Fitting a minibinder to a Chitinophagaceae glycolipid-binding protein

The surface in question, on a glycolipid-binding protein from Chitinophagaceae, is a stretch of β-strands and neighbouring loops, mixing aromatic and small nonpolar residues with a few charges. The binder is a 69-residue miniprotein. Nothing here is measured: every structure and every effect on binding is a computed prediction.

Target: MKKKTVVWKGCYSNTTEYMELVRGESIIVRGHITGEEEGKPYYASYILHLNLQWEVQSVSVMMKSDESVELFFEKKPDGWFDKDGKALVTLKDCTDIDISLTPFTNTLPVRRLEMPRGATREITVLYFKLPEGEFYPMQQSYTNIDDRFYKYENIDGGYAAVLELDKDGIVVYYPGRWQRVFP

Starting binder: LKKLTREALKRPELKVKVIEADSEEEAIKKAEEFEEKVAKKDPDLEVRTLLRPAGDKYIVQQSLFKKKK

Predicted structure:
């Protein structure tokens, strides 16, 4: 897969995402999101740089609404660093990222971990809570039910879903949240 | 298929849980047990249930909402 384009719509919200993944010597993912939340329009975008093992190297997140958010983090062997090169020691155990406005980031642990059918893995993600602009470590669980169906759980117990994925591990249907409309 | 109103789309989910079952019959039973449990514990809550197959399992996804007055 050298290039893939996916479009998602919100199941119960006025949101649309256009996502492009390009694979060369590394993987670059760009998402563009327009939406409405509580009557207020917003635009958001993200850029992920991944190595060929699906490990995050850097993440950029931007959101414009009544409140503007701009975040950048780089993952190095010894931890996460902000745009000024400051070490973010509380994020040390984070492996993948999870951006609240997109289903794309659920693909990251699926592709990186290569779980066998029936396996469950617990991970710590760097969670980006939007529109609030907060970020913090979050413990999550992923279970491979049947290669194209993964159970995702927030370990604190407030949320779970069974995600339907395509053969590349990219979300087709996130119940109650997102539906792929292209391809 | 269920049509949703704009009001239904604006209610935040308080909690979402997922249960696996080996059949549709088992899934329905589990869904009804949880709905009954919630109704007894907190009559101000409403449960929305989504049942669907996923591979060789049947999935019960249940969302909790605050009832409208």
């Amino acid at each position: 897969m050298k290039k893939k384009t996916v479009v998602w719509k919100g199941c119960y919200s006025n949101t649309t995402e256009y996502m492009e993944l390009v694979r060369g010597e590394s993987i670059i993912v760009r998402g563009h999101i327009t939406g409405e939340e509580e009557g207020k329009p917003y635009y958001a975008s993200y850029i992920l740089h991944l190595n060929l093992q699906w490990e995050v190297q850097s993440v950029s997140v931007m959101m414009k609404s009544d409140e503007s958010v701009e975040l950048f983090f780089e993952k190095k062997p010894d931890g996460w660093f902000d745009k000024d090169g400051k070490a973010l020691v509380t994020l040390k155990d984070c492996t993948d990222i999870d951006i609240s406005l997109t289903p794309f980031t659920n693909t990251l642990p699926v592709r990186r971990l290569e779980m066998p059918r029936g396996a469950t893995r617990e991970i710590t993600v760097l969670y980006f809570k939007l529109p609030e602009g907060e970020f913090y470590p979050m413990q999550q669980s992923y279970t491979n039910i049947d290669d194209r169906f993964y159970k995702y759980e927030n370990i604190d117990g407030g949320y779970a879903a069974v995600l339907e994925l395509d053969k590349d591990g990219i979300v087709v249907y996130y119940p109650g949240r997102w539906q792929r409309v292209f391809p | 298929l269920k049509k949703l109103t704009r009001e239904a789309l604006k209610r935040p989910e308080l909690k979402v849980k997922v249960i696996e079952a080996d059949s549709e019959e088992e899934a329905i039973k589990k869904a009804e047990e949880f709905e009954e449990k919630v109704a007894k514990k907190d009559p101000d809550l409403e449960v929305r249930t989504l049942l669907r197959p996923a591979g060789d399992k049947y999935i019960v996804q249940q969302s909790l909402f605050k009832k409208k007055k």

Each variant is compared with its parent, the best design so far. Swapped residues always belong to the binder.

We begin with lysine in place of Asp56, a loop residue with no assignable contacts because the starting design has no reliable pose. Judged against that design, the swap improves predicted binding. The Lys56 backbone hydrogen-bonds to target Asp146, and removing a negative charge beside that carboxylate probably helps. This becomes the parent.

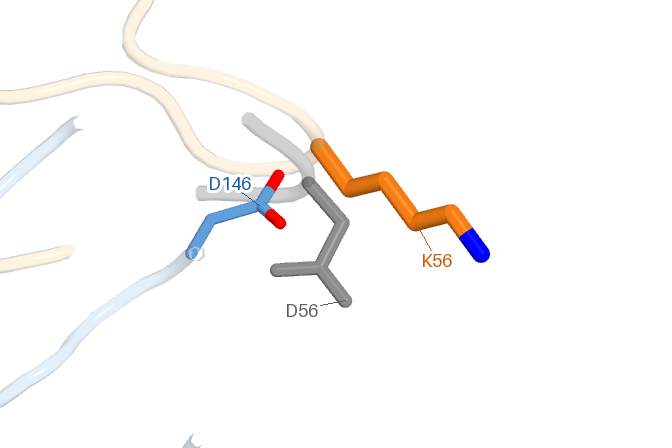
Lysine in place of Asp56 beside target Asp146, with old side chains gray, new ones orange and target residues blue. Throughout, dashed lines are the polar contacts of just the one model drawn; the text goes by what most predictions agree on, which may be fewer bonds.

Next come leucine in place of Lys3, glycine in place of Leu9 and tyrosine in place of Arg52. Lys3 has no lasting contact, helical Leu9 rests on target Tyr12, and Arg52, in the second strand, hydrogen-bonds to the backbone of target Val162. The modelled interaction loses much of its strength. No dependable pose remains, and the three effects cannot be separated.

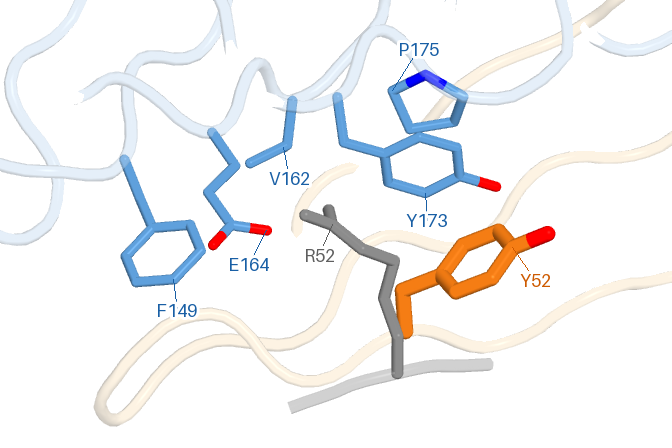
Tyrosine in place of Arg52, overlaid on the parent's pose near target Phe149, Val162 and Pro175.

The same swaps at Leu9 and Arg52 now accompany threonine in place of Ser23, a loop residue that does not engage the target. What we get is a decline in predicted binding. The pose is again uncertain, leaving no contacts to explain why.

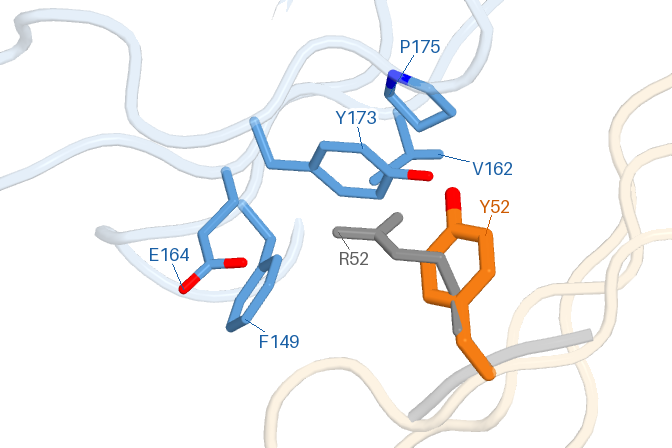
Tyrosine in place of Arg52, superposed on the parent's pose by target Val162, Tyr173 and Pro175.

Another variant has glutamine in place of Glu13, methionine in place of Leu50 and glutamate in place of Arg52. Glu13 grazes target Tyr159 and Arg177, Leu50 lies against target Pro175, and Arg52 makes its hydrogen bond. The computed verdict is a large loss, with no settled pose. Glutamate cannot donate that bond and may be repelled by target Glu164, though the other swaps could contribute.

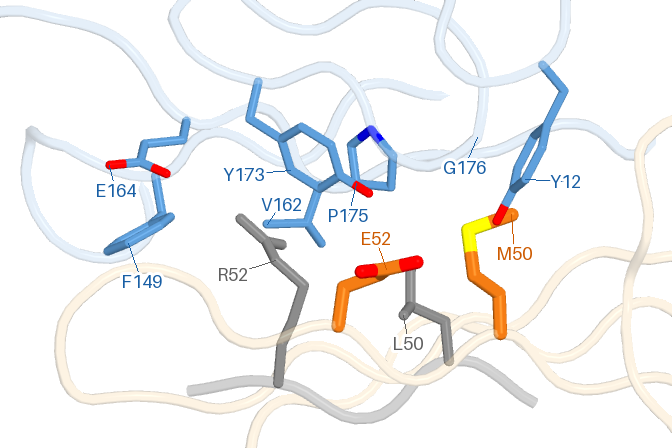
Glutamate in place of Arg52 and methionine in place of Leu50, near target Val162, Glu164 and Pro175.

Glycine in place of Leu9 and tyrosine in place of Arg52 return, with alanine in place of Val60, a third-strand residue without steady target contact. This variant is predicted to be a much stronger binder and becomes the parent. Tyr52 keeps the hydrogen bond and adds packing against target Val162 and Pro175, while Gly9 only brushes target Tyr12. Elsewhere, binder Leu4 settles on Tyr12, binder Glu20 forms a salt bridge with target Lys151, and binder Gln61 meets target Ala161. The ring seems well suited to its patch, yet the same pair of swaps lost with other partners. Ala60 makes no steady contact either, so it may act by changing how the binder's sheet packs.

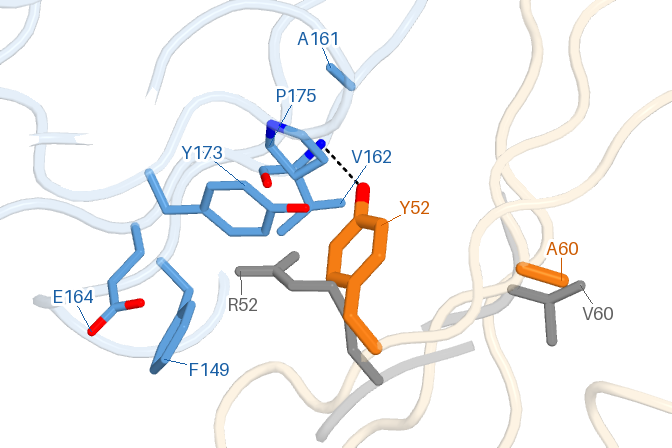
Tyrosine in place of Arg52 and alanine in place of Val60, with target Ala161, Val162 and Pro175.

Now take valine in place of Glu13, asparagine in place of Leu50 and threonine in place of Lys57. In this parent Glu13 forms a salt bridge with target Arg177, Leu50 covers target Pro175 and Lys57 skims target Ile145. Together the swaps greatly diminish predicted binding, and the pose becomes unreliable. A polar amide against the proline ring is one plausible cause.

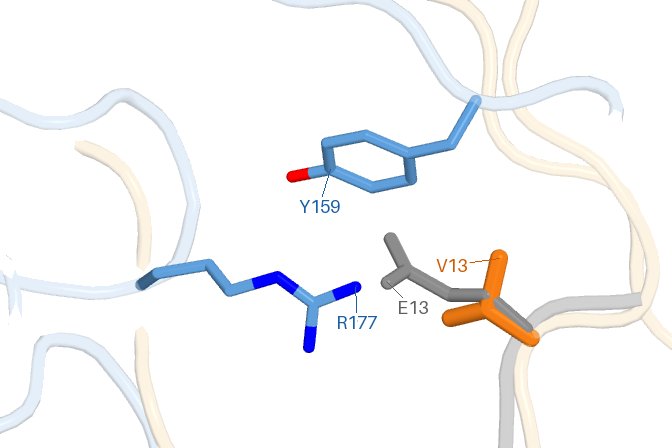
Valine in place of Glu13, overlaid on the parent's pose beside target Tyr159 and Arg177.

We then try valine in place of Thr5, serine in place of Tyr52 and glycine in place of Ala54. Thr5 lightly touches target Tyr12, Tyr52 sits on target Val162 and Pro175, and Ala54 abuts target Phe149. The modelled interaction weakens sharply and has no clear pose. Shrinking two strand residues probably strips away too much packing surface.

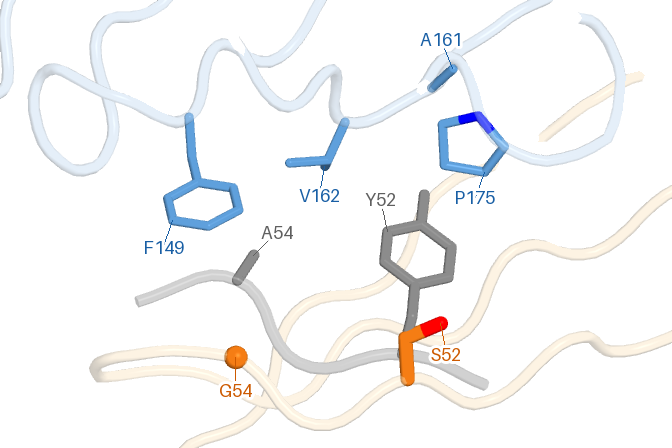
Serine in place of Tyr52 and glycine in place of Ala54, superposed on the parent's pose by target Phe149, Val162 and Pro175.

Introduce phenylalanine in place of Ser63, a third-strand residue with no regular target contact, and the result is a steep decline in predicted binding. No pose is trustworthy. The ring may be hard to accommodate in this parent, but the contacts cannot tell us.

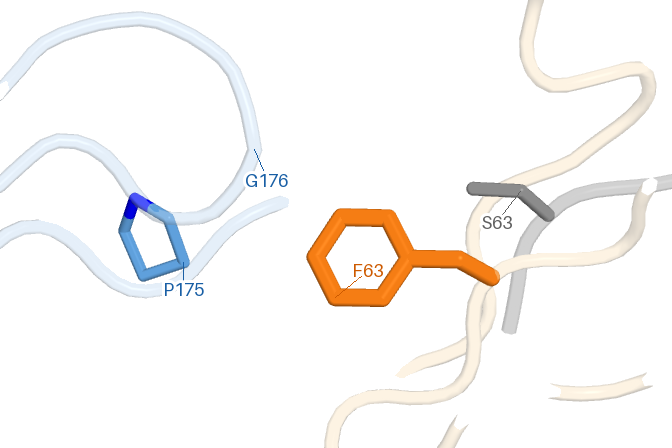
Phenylalanine in place of Ser63 near target Pro175 and Gly176.

For leucine in place of Ile19, a first-strand residue clear of the target, the computed verdict is about neutral. Leucine makes no steady contact either, as one might expect of a conservative swap away from the interface. The parent stays.

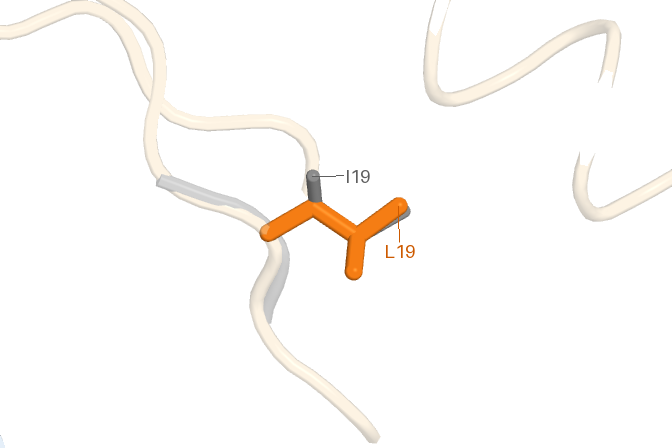
Leucine in place of Ile19, with no target residue close enough to draw.

With proline in place of Leu50, the residue covering target Pro175, the variant is predicted to be a much weaker binder and has no convincing pose. Proline offers less reach and lacks the backbone NH used in strand pairing, so both contact and sheet probably suffer.

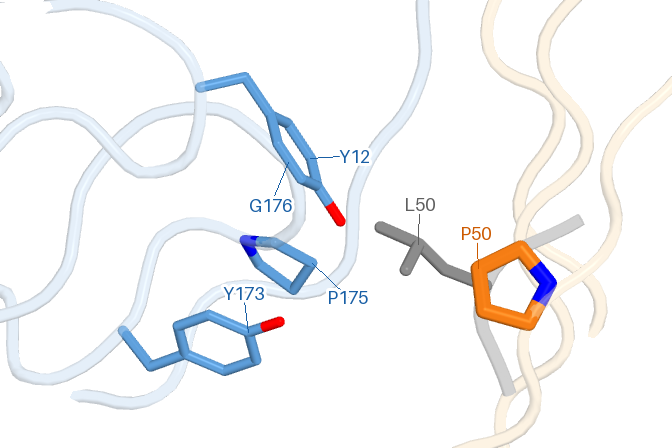
Proline in place of Leu50, overlaid on the parent's pose near target Tyr173, Pro175 and Gly176.

The next variant has lysine in place of Arg6, leucine in place of Glu20 and methionine in place of Gln61. Arg6 hydrogen-bonds to the backbone of target Cys11 and leans on target Tyr12, and Glu20 pairs with target Lys151. Gln61 touches target Ala161 and hydrogen-bonds to the backbone of target Pro175. Predicted binding is greatly diminished, with the pose unresolved. Lost polar contacts are a likely cause, since leucine and methionine cannot stand in for a carboxylate and an amide.

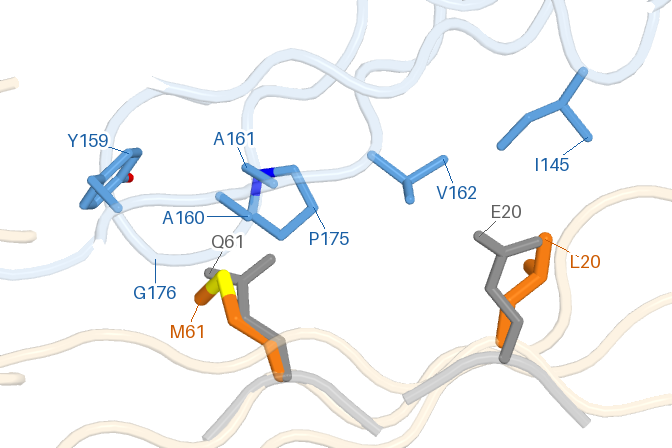
Methionine in place of Gln61 and leucine in place of Glu20, superposed on the parent's pose by target Ile145, Ala161 and Pro175.

Consider glutamate in place of Lys15, lysine in place of Ala39 and arginine in place of Tyr52. Lys15 lies against target Gly158, helical Ala39 has no steady contact, and Tyr52 both packs and hydrogen-bonds. The modelled interaction loses a great deal of strength, and the pose shifts. Glu15 still meets Gly158, and Arg52 keeps the bond to target Val162 but lacks the ring's packing. Binder Leu4 and Arg6 lose their hold on the target's Cys11–Tyr12 loop, while binder Lys56 approaches the like-charged target Arg117. This suggests that the hydrogen bond alone is not enough at position 52, although the swap is not isolated.

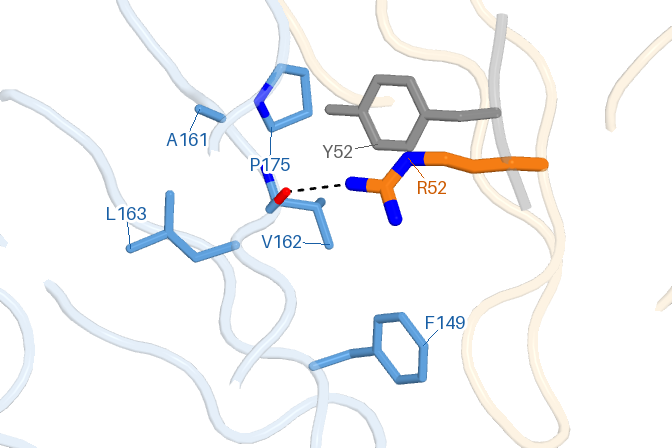
Arginine in place of Tyr52, with target Phe149, Val162 and Pro175.

Phenylalanine in place of Ser63 now joins proline in place of Glu13 and alanine in place of Thr49. Of the old residues only Glu13 engages the target, through Arg177. Predicted binding improves, and this becomes the parent. Pro13 and Ala49 make no steady contact, Phe63 grazes target Tyr159 and Gly176, and binder Gln61 moves its hydrogen bond from target Pro175 to the backbone of target Ala160. The salt bridge is thus dispensable here. Since Phe63 alone was harmful, its companions may help accommodate it, perhaps by stiffening the loop or making room.

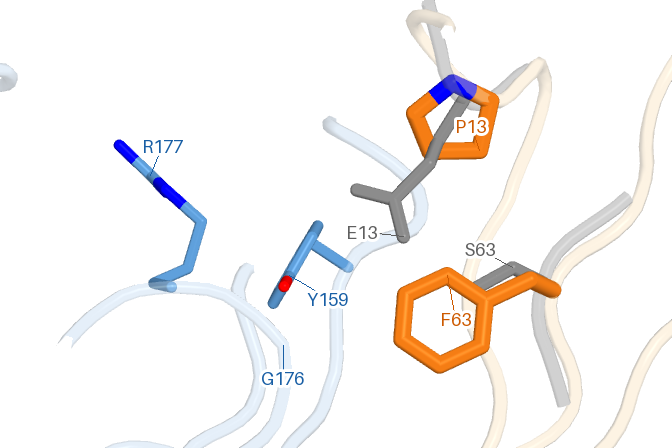
Proline in place of Glu13 and phenylalanine in place of Ser63, near target Tyr159, Gly176 and Arg177.

Then comes leucine in place of each of Pro13, Tyr52 and Gln61. Pro13 is free of the target, whereas Tyr52 and Gln61 hydrogen-bond to its backbone at Val162 and Ala160. The computed verdict is a heavy loss. The binder adopts a different pose, with Leu13 on target Pro41 and Tyr42, Leu52 on target Tyr18 and His32, and Leu61 on target Thr34. Those hydrogen bonds probably help specify the site in a way that leucines cannot.

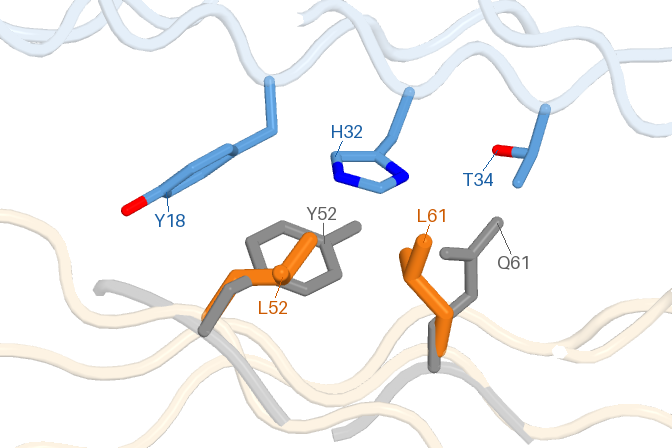
Leucine in place of Tyr52 and Gln61 near target Tyr18, His32 and Thr34, with the parent overlaid on the variant's pose.

We also have tyrosine in place of Lys15, isoleucine in place of Pro53 and arginine in place of Gln61. Lys15 and Pro53 only brush target Gly158 and Phe149 respectively, while Gln61 engages target Ala160 and Ala161. The variant is predicted to bind far more weakly, without a definite pose. Arginine may not fit where glutamine does, but the blame could be shared.

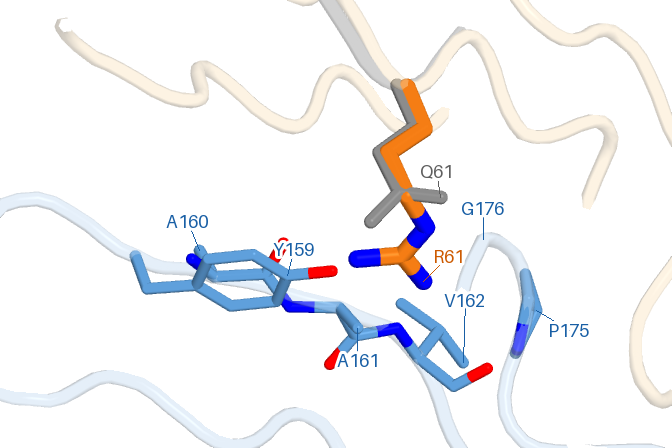
Arginine in place of Gln61, overlaid on the parent's pose near target Ala160, Ala161 and Pro175.

Methionine in place of Tyr52 changes only the residue that packs against target Val162 and Pro175 and hydrogen-bonds to the former. Against the parent, it greatly diminishes predicted binding and leaves the pose in doubt. A flexible nonpolar chain apparently cannot replace a flat ring carrying a hydroxyl.

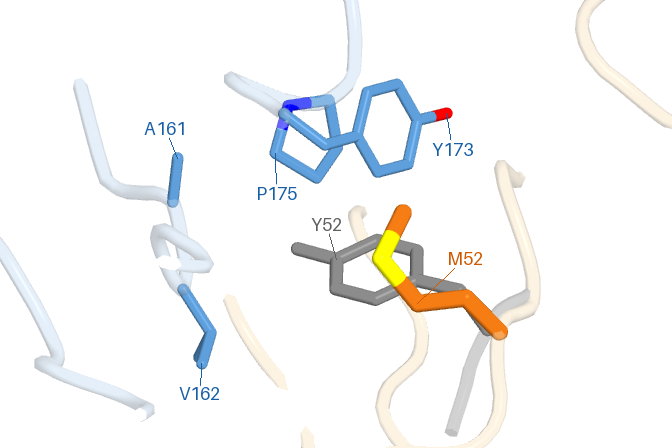
Methionine in place of Tyr52, superposed on the parent's pose by target Val162, Tyr173 and Pro175.

The best design therefore carries Gly9, Pro13, Ala49, Tyr52, Lys56, Ala60 and Phe63. It has a confidently modelled interface and is predicted to bind far better than the start.

Final binder: LKKLTREAGKRPPLKVKVIEADSEEEAIKKAEEFEEKVAKKDPDLEVRALLYPAGKKYIAQQFLFKKKK

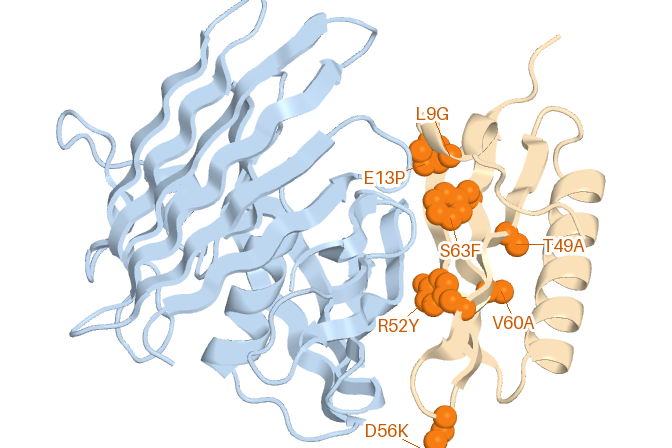
The final complex, with the target pale blue, the binder pale orange and side chains that differ from the start as orange spheres.

The predictions favor a binder that pairs a strand with the target's own. Binder Val16 makes backbone hydrogen bonds to target Gly158 and Ala160 and packs against Tyr159, while binder Val18 and Ile59 cover the target's Ala160 to Val162. Beside them, the models prefer tyrosine at binder position 52, for packing and a hydrogen bond together, leucine at 50 over target Pro175, and glutamine at 61 to meet the target backbone, though that residue was never swapped alone. Around the edge, binder Ala54 meets target Phe149, binder Glu20 pairs with target Lys151, and binder Leu4, Arg6 and Lys10 hold the Cys11–Tyr12 loop. Lysine is favored over aspartate at 56.

The predictions argue against proline at 50, giving up the ring at 52, and trading the polar anchors for purely nonpolar side chains. Gly9, Tyr52 and Phe63 each appear in both gains and losses, so they are favored only in suitable company.